How does a small protein grip a surface where tiny side chains alternate with bulky hydrophobic ones, amides and acids? Each calls for a different partner, and polar groups that give up their water need something in return. Such a surface lies along a helix and the neighbouring strand and loops of the ribosomal processing cysteine protease Prp from Alicyclobacillus. All structures and binding changes described here come from computation, and none has been checked by experiment.

The target sequence: MIRFTVCQSGDNILEFTVTGHSGYGEAGTDIVCAGVSALVYNAVNSCEALLGIELDASDTKDRLYCQVPRAYRSDANVQLLLHSLQFGIEQMAESYPKHVKVKYRQEME

The starting design, a 67-residue minibinder that meets the target with two helices: SKVSEEDREFYRALYRLQAPWVAYNKEKARELIEKGSEESLARAEKILNRLEKEIDLLELLAERIAQ

Co-folded model of the target and the binder:
Amino acid sequence: MIRFTVCQSGDNILEFTVTGHSGYGEAGTDIVCAGVSALVYNAVNSCEALLGIELDASDTKDRLYCQVPRAYRSDANVQLLLHSLQFGIEQMAESYPKHVKVKYRQEME
Amino acid sequence: SKVSEEDREFYRALYRLQAPWVAYNKEKARELIEKGSEESLARAEKILNRLEKEIDLLELLAERIAQ
């Protein structure tokens, strides 16, 4: 089970977490996990390469965490890239509902 | 169990997507280390940590393509 948790304030994505992606052992789950990982890295790398904006990212064996720097939380280009990522992962969750879950959290500020 | 040809083509597509990012990040980390400022080295460390995971993904993809 891959879980993508996104924290938003209004429409602005502030941070996201991916858990469960370390399960590369089964081919069916493996391909889904690889796809999610590729989407995440493409978004993070695109923010740096295209926008010059470094997302705050930390990785443990079972968890990938990314946070948008405070100065850029309302940046339209960062938000477009992150919404593109979210859209792609939502498509994966629709195609693989037993393998990918998306959770939404709203920050009240 | 064996990887189907359809799945293998998908793993190849992901490999082709991800491999250029690995090459890009290797070069970026090299440039930041060579620049050598405290800020550049801190950024290089973050890129190297991400690069480790990206390489793990490439290794998995290569393994599946070979099956």

Each round makes substitutions in the best design so far, called the incumbent. Target residues are always identified as the target's, and all others belong to the binder.

Problem: Round 1 changes glutamine 18 to arginine, arginine 43 to glutamate and lysine 46 to phenylalanine. The old residues respectively rest on the target's Tyr41, touch its Glu54 and form a salt bridge with its Asp56. What follows?

Solution: The variant is predicted to bind far worse, and the starting design stays. No reliable pose emerges. Removing two positive charges and adding an acid beside the target's acids probably hurts, though Arg18 may contribute.

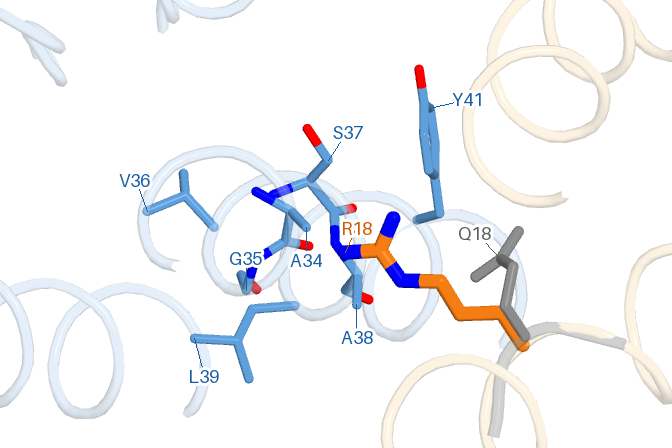
Glutamine 18 to arginine, overlaid on the earlier pose near the target's Ala38 and Tyr41, with the old side chain gray, the new one orange and target residues blue. Only one of the repeated predictions is pictured each time, with dashes for its possible hydrogen bonds; the text goes by what most predictions agree on, which may be fewer bonds.

Problem: Round 2 changes arginine 43 to tyrosine, lysine 46 to arginine and lysine 53 to phenylalanine. The old side chains meet the target's Glu54, Asp56 and Asp59, respectively. How does the binder fare?

Solution: It is predicted to bind better and becomes the incumbent. Tyr43 hydrogen bonds to the target's Glu48 and lies against its Glu54, which now forms a salt bridge with Arg46. Phe53 covers the target's Asp59, Thr60 and Lys61, while Gln18 slips off its Tyr41. The rings plausibly bury more surface while arginine preserves charge pairing, but the credit cannot be divided.

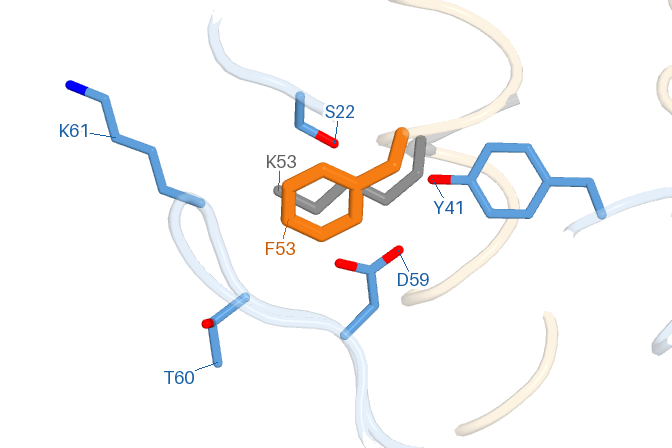
Lysine 53 to phenylalanine, with the target's Tyr41, Asp59, Thr60 and Lys61.

Problem: Round 3 changes asparagine 49 to histidine and leucine 61 to isoleucine. Asn49 only grazes the target's Asp59, and Leu61 its Ala34. Do such marginal positions matter?

Solution: The pair is predicted to be advantageous, and both carry forward. His49 hydrogen bonds to the backbone of the target's Asp59, while Ile61 makes no lasting contact. Histidine's longer reach is the likelier explanation, although it is not tested alone.

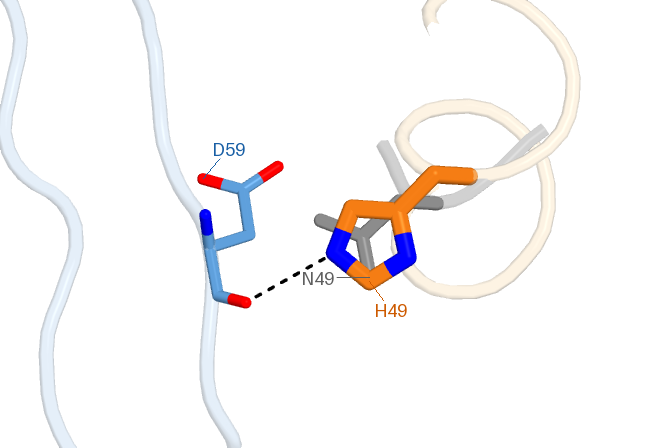
Asparagine 49 to histidine, beside the target's Asp59.

Problem: Round 4 changes asparagine 25 to glutamine, tyrosine 43 to arginine and leucine 60 to tyrosine. Asn25 hydrogen bonds to the target's Asn45, Tyr43 to its Glu48, and Leu60 leans on its Tyr24. What is the effect?

Solution: Predicted binding is far weaker, so the incumbent stands. Gln25 bonds to the target's Asn45 and Glu48, Arg43 pairs with its Glu54, and Tyr60 bonds to its Asp30 and Tyr24 backbone. However, position 43 lets go of the target's Glu48, and Arg50 loses its bond to the target's Asn45. The new bonds may come at the expense of a better existing network.

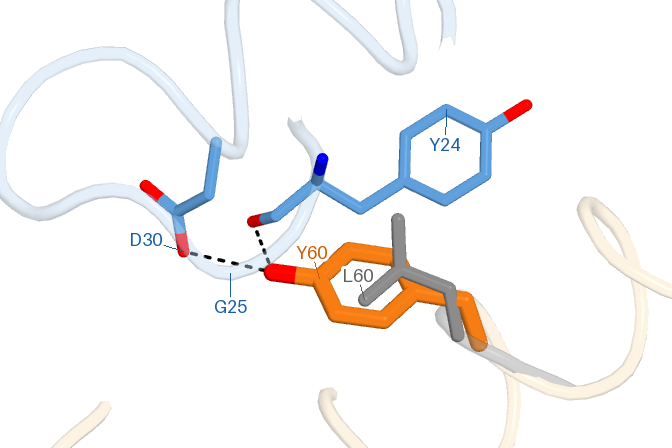
Leucine 60 to tyrosine, with the target's Tyr24, Gly25 and Asp30.

Problem: Round 5 changes tyrosine 11 to leucine, tyrosine 24 to leucine and arginine 64 to asparagine. Tyr11 packs against the target's Ile31 and bonds to its backbone, Tyr24 touches the target's Ala49, and Arg64 pairs with its Asp30. What do the smaller residues do?

Solution: They are predicted to be very damaging and are dropped. The pose shifts. Leu11 keeps the packing but has no hydroxyl to bond with, Leu24 loses steady contact, and Asn64 merely brushes the target's Asp30 and Ile31. Losing two neighbouring polar anchors probably loosens this end.

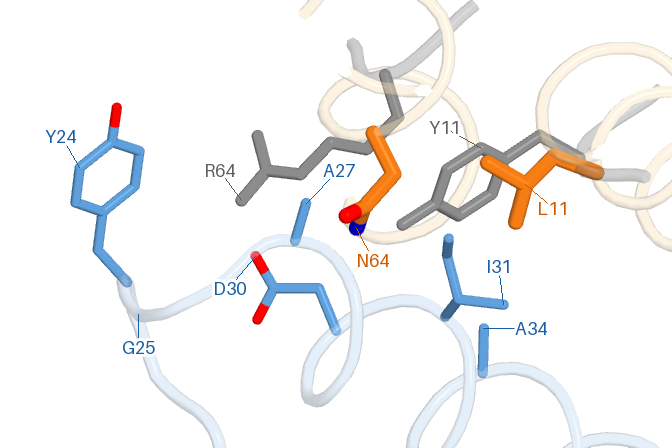
Tyrosine 11 to leucine and arginine 64 to asparagine, near the target's Asp30 and Ile31.

Problem: Round 6 changes leucine 14 to glutamate, tyrosine 43 to phenylalanine and arginine 46 to glutamate. Leu14 sits on the target's Ala34 and Gly35, while Tyr43 and Arg46 engage its Glu48 and Glu54. What results?

Solution: This design is predicted to bind much more weakly and is set aside. It finds no dependable pose. Glu14 would bury a charge against nonpolar surface, Phe43 lacks the bonding hydroxyl, and Glu46 would face another acid. Any of these could be responsible.

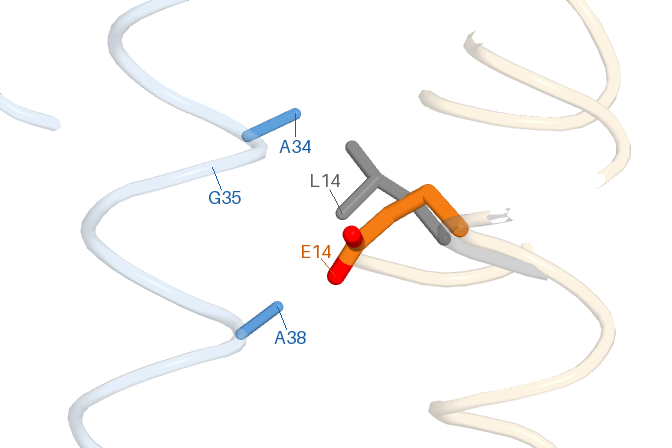
Leucine 14 to glutamate, overlaid on the earlier pose by the target's Ala34, Gly35 and Ala38.

Problem: Round 7 changes tyrosine 15 to phenylalanine and leucine 60 to phenylalanine. Tyr15 has no regular partner, and Leu60 touches the target's Tyr24. Does binding change?

Solution: Both substitutions are predicted to be tolerated, with binding about the same, and the incumbent remains. Phe15 stays out of contact, while Phe60 settles against the target's Asp30 and Ala34. One patch of packing seems to replace another.

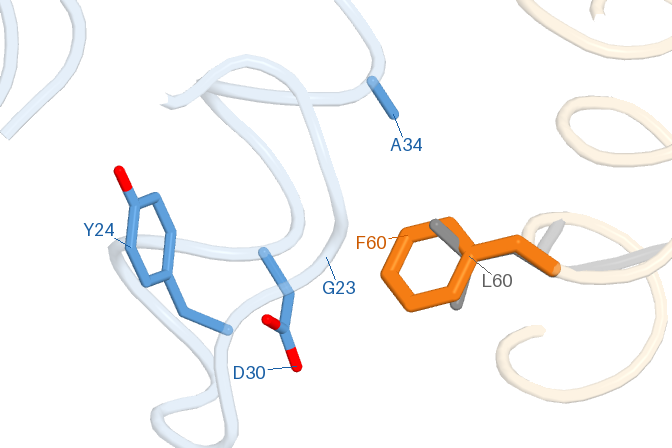
Leucine 60 to phenylalanine, among the target's Tyr24, Asp30 and Ala34.

Problem: Round 8 changes alanine 23 to glutamate, tyrosine 43 to arginine and arginine 46 to lysine. Ala23 holds no steady contact, Tyr43 meets the target's Glu48 and Glu54, and Arg46 pairs with that same Glu54. How does this combination compare?

Solution: It is predicted to bind worse and is not kept. Arg43 takes over the salt bridge to the target's Glu54, Lys46 hardly reaches its Asp56, and Glu23 finds no partner. One salt bridge apparently does less than tyrosine and arginine working together.

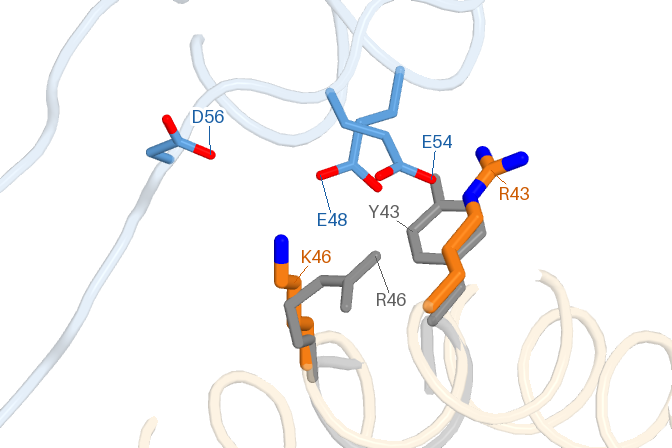
Tyrosine 43 to arginine and arginine 46 to lysine, facing the target's Glu48, Glu54 and Asp56.

Problem: Round 9 changes aspartate 7 to glutamate, leucine 14 to valine and phenylalanine 53 to tryptophan. The old residues respectively contact the target's Ile31, its Ala34 and Gly35, and its Asp59 and Thr60. What comes of resizing them?

Solution: Much weaker binding is predicted, leaving the incumbent in place. Glu7 keeps its contact, and Trp53 reaches the target's Tyr41 and Asp59 backbone, but Val14 scarcely touches its Ala34 and Ala38. Trp21 and Arg50 lose packing on the target's Asn42 and Tyr41, respectively. Valine may be too short, and tryptophan may crowd Arg50.

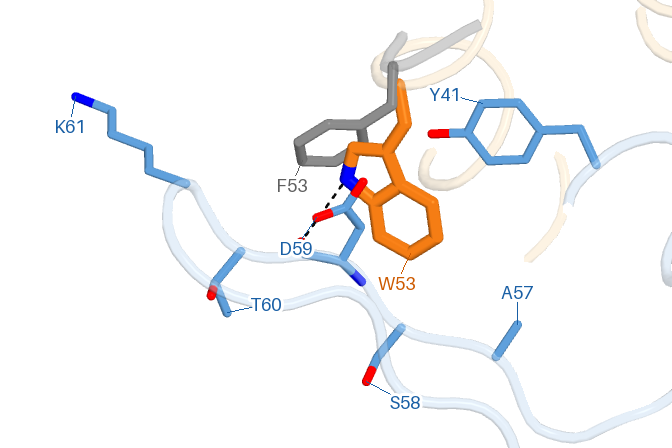
Phenylalanine 53 to tryptophan, with the target's Tyr41, Asp59 and Thr60.

Problem: Round 10 changes leucine 14 to phenylalanine, tyrosine 43 to glutamate and phenylalanine 53 to glutamate. Leu14 covers the target's Ala34 and Gly35, Tyr43 its Glu48 and Glu54, and Phe53 its Asp59 and Thr60. What is expected?

Solution: The set is predicted to be severely damaging and is discarded. No convincing complex forms. Both glutamates would approach target acids, suggesting repulsion, and Phe14 may be too bulky for its space.

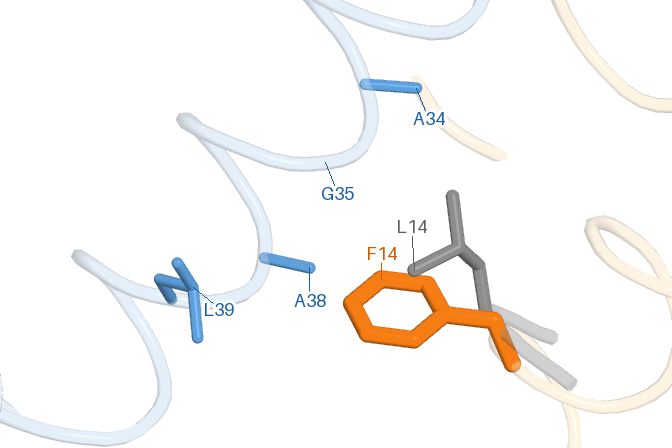
Leucine 14 to phenylalanine, overlaid on the earlier pose by the target's Ala34, Gly35 and Ala38.

Problem: Round 11 changes aspartate 7 to methionine, glutamine 18 to valine and leucine 60 to tyrosine. Asp7 touches the target's Ile31, Gln18 skims its Ala38 and Tyr41, and Leu60 meets its Tyr24. Which way does binding move?

Solution: The variant is predicted to bind more weakly, so nothing carries forward. Met7 retains the contact, Val18 packs against the target's Ala38, and Tyr60 adds a bond to its Asp30. Arg50 leaves the target's Val44, but the contacts do not clearly explain the decline.

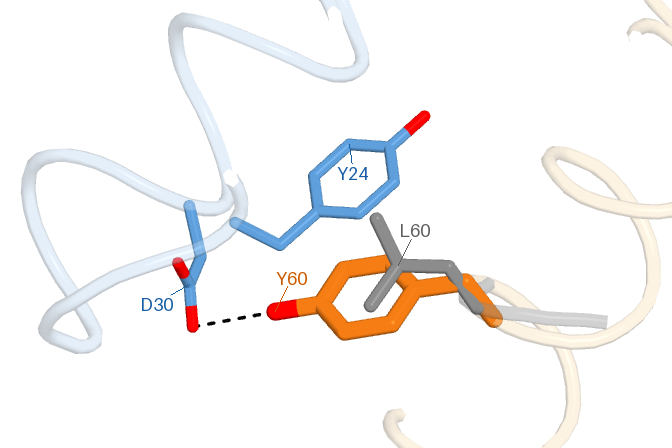
Leucine 60 to tyrosine, beside the target's Tyr24 and Asp30.

Problem: Round 12 changes leucine 14 to isoleucine, tryptophan 21 to leucine and arginine 50 to asparagine. Leu14 rests on the target's Ala34 and Gly35. Trp21 bonds to its Asn42 and covers its Asn45, Ser46 and Ala49, while Arg50 engages its Tyr41, Val44, Asn45 and Glu48. What happens?

Solution: Predicted binding is far worse, and the incumbent holds. The variant has no trustworthy pose. Leucine lacks tryptophan's broad ring and hydrogen bond donor, and asparagine lacks arginine's reach and charge, so the centre of the interface probably gives way. Ile14 cannot be judged separately.

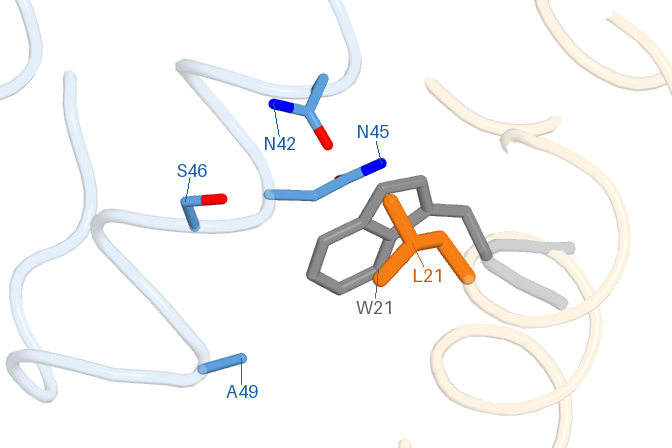
Tryptophan 21 to leucine, overlaid on the earlier pose against the target's Asn42, Asn45, Ser46 and Ala49.

Problem: Round 13 changes leucine 17 to valine and arginine 64 to isoleucine. Leu17 lies against the target's Ala38 and Asn42, and Arg64 pairs with its Asp30. How do the branched replacements fare?

Solution: They are predicted to bind much worse and are rejected. Val17 loses steady contact, and Ile64 trades the salt bridge for packing on the target's Thr29 and Ile31. Asp7 and Phe10 come off the target's Ile31, and Leu14 off its Ala34, suggesting that the first helix is less well seated.

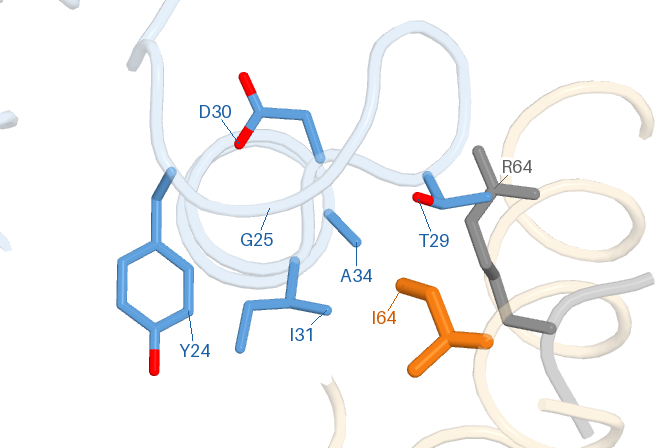
Arginine 64 to isoleucine, near the target's Thr29, Asp30 and Ile31.

Problem: Round 14 changes leucine 14 to asparagine, glutamine 18 to asparagine and leucine 57 to arginine. Leu14 contacts the target's Ala34 and Gly35, Gln18 grazes its Ala38 and Tyr41, and Leu57 touches its Ala34, Ser37 and Tyr41. What is the result?

Solution: The substitutions are predicted to be highly damaging, and none is retained. The pose is unresolved. Asn14 would give up hydrophobic packing, and a long, charged Arg57 may not fit against the target helix.

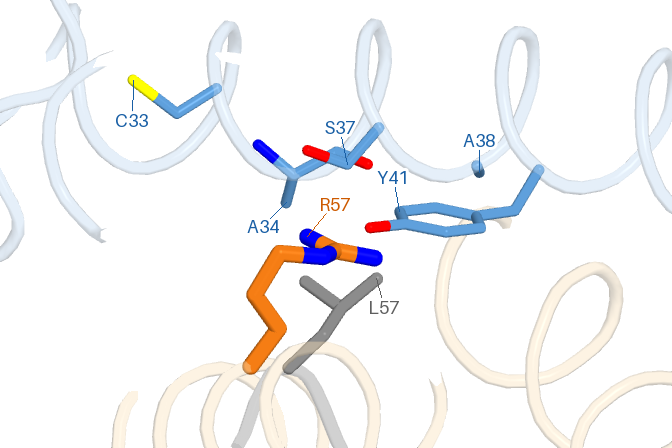
Leucine 57 to arginine, with the target's Ala34, Ser37 and Tyr41.

Problem: Round 15 changes glutamate 54 to isoleucine and arginine 64 to lysine. Glu54 lies on the target's Tyr41 and hydrogen bonds to its Asn45, while Arg64 pairs with its Asp30. What does this pair do?

Solution: It is predicted to bind far more weakly, and the incumbent continues. No pose is reliable. Isoleucine cannot supply the hydrogen bond, and lysine, though positive, may not reproduce the geometry of arginine's salt bridge.

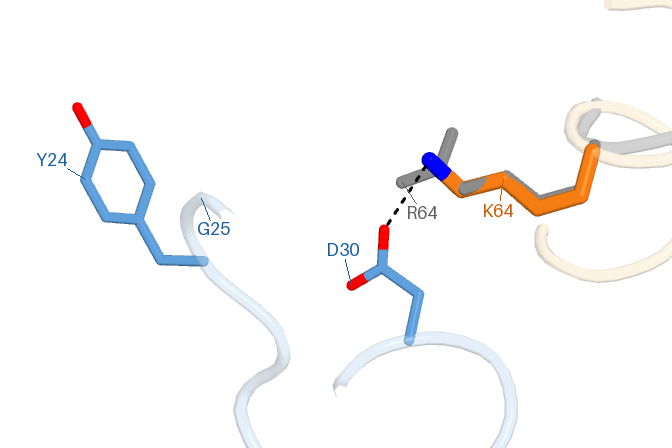
Arginine 64 to lysine, near the target's Tyr24 and Asp30.

Problem: Round 16 changes glutamate 6 to lysine, tyrosine 24 to valine and leucine 57 to asparagine. Glu6 has no steady partner, Tyr24 touches the target's Ala49, and Leu57 meets its Ala34, Ser37 and Tyr41. What follows?

Solution: The design is predicted to bind more tightly and becomes the incumbent. Asn57 hydrogen bonds to the backbone of the target's Ala34, while Lys6 and Val24 make no lasting contact. Phe53 gains the target's Tyr41 and Ile61 its Ala34, though Arg50 leaves its Val44. A compact amide may let the second helix settle closer, but its share is not isolated.

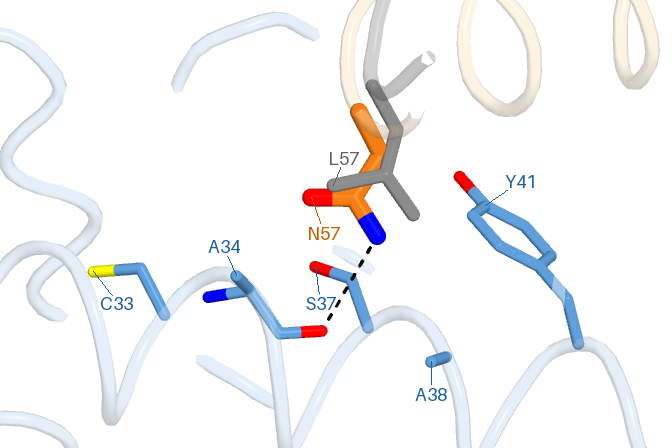
Leucine 57 to asparagine, with the target's Ala34, Ser37 and Tyr41.

Problem: Round 17 changes lysine 28 to valine and arginine 64 to lysine. Lys28 has no regular target contact, and Arg64 forms a salt bridge with the target's Asp30. How does the binder respond?

Solution: It is predicted to bind far worse, so the incumbent is unchanged. No dependable pose appears. Suspicion falls on Lys64, which lacks arginine's flat, forked hydrogen bonding group, although Val28 could disturb the binder's own helix.

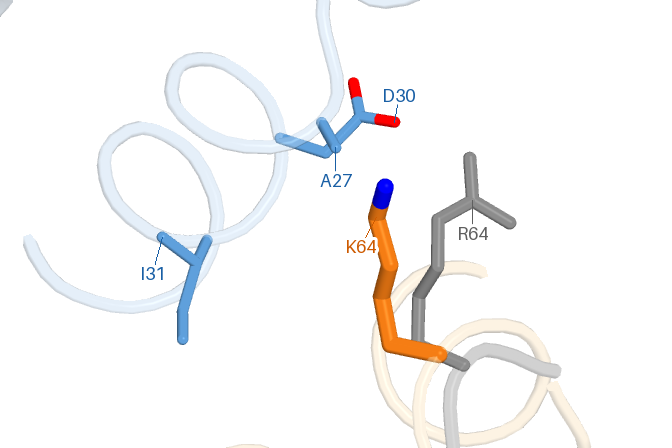
Arginine 64 to lysine, overlaid on the earlier pose near the target's Ala27, Asp30 and Ile31.

The best design overall comes from round 16 and combines the substitutions of rounds 2, 3 and 16. It is predicted to bind far better than the starting design, with a confidently modelled interface.

Its sequence: SKVSEKDREFYRALYRLQAPWVAVNKEKARELIEKGSEESLAYAERILHRLEFEIDNLELIAERIAQ

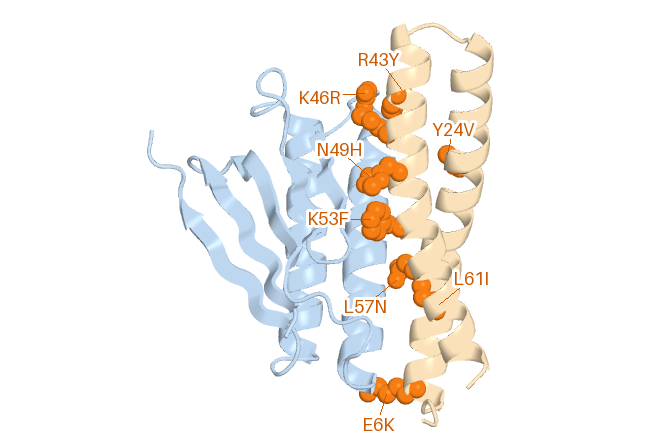
The final complex, with the target pale blue, the binder pale orange and side chains that differ from the start shown as orange spheres.

What does this target want from a binder? Because substitutions always come in groups, each preference is an inference. On the first helix, the predictions favor Tyr11, with Asp7 and Phe10, around the target's Ile31, and leucines at 14 and 17 over its Ala34, Gly35 and Ala38. In the centre, they favor Trp21 for its broad ring and its bond to the target's Asn42, with Asn25, Arg50 and Glu54 bonding to the target's Asn45.

On the second helix, they favor Tyr43 and Arg46 against the target's Glu48 and Glu54, Phe53 between its Tyr41 and Asp59, and Arg64 at its Asp30. His49 and Asn57 supply hydrogen bonds to the target's backbone. Position 60 appears to accept leucine or phenylalanine, and position 24 does not seem to need a ring.

The predictions argue against acids at 43, 46 and 53, shorter side chains at 17, 21 and 50, arginine at 57 and tyrosine at 60. Every variant that replaces Leu14 or Arg64 is predicted to bind far worse, even with substitutes as similar as isoleucine and lysine.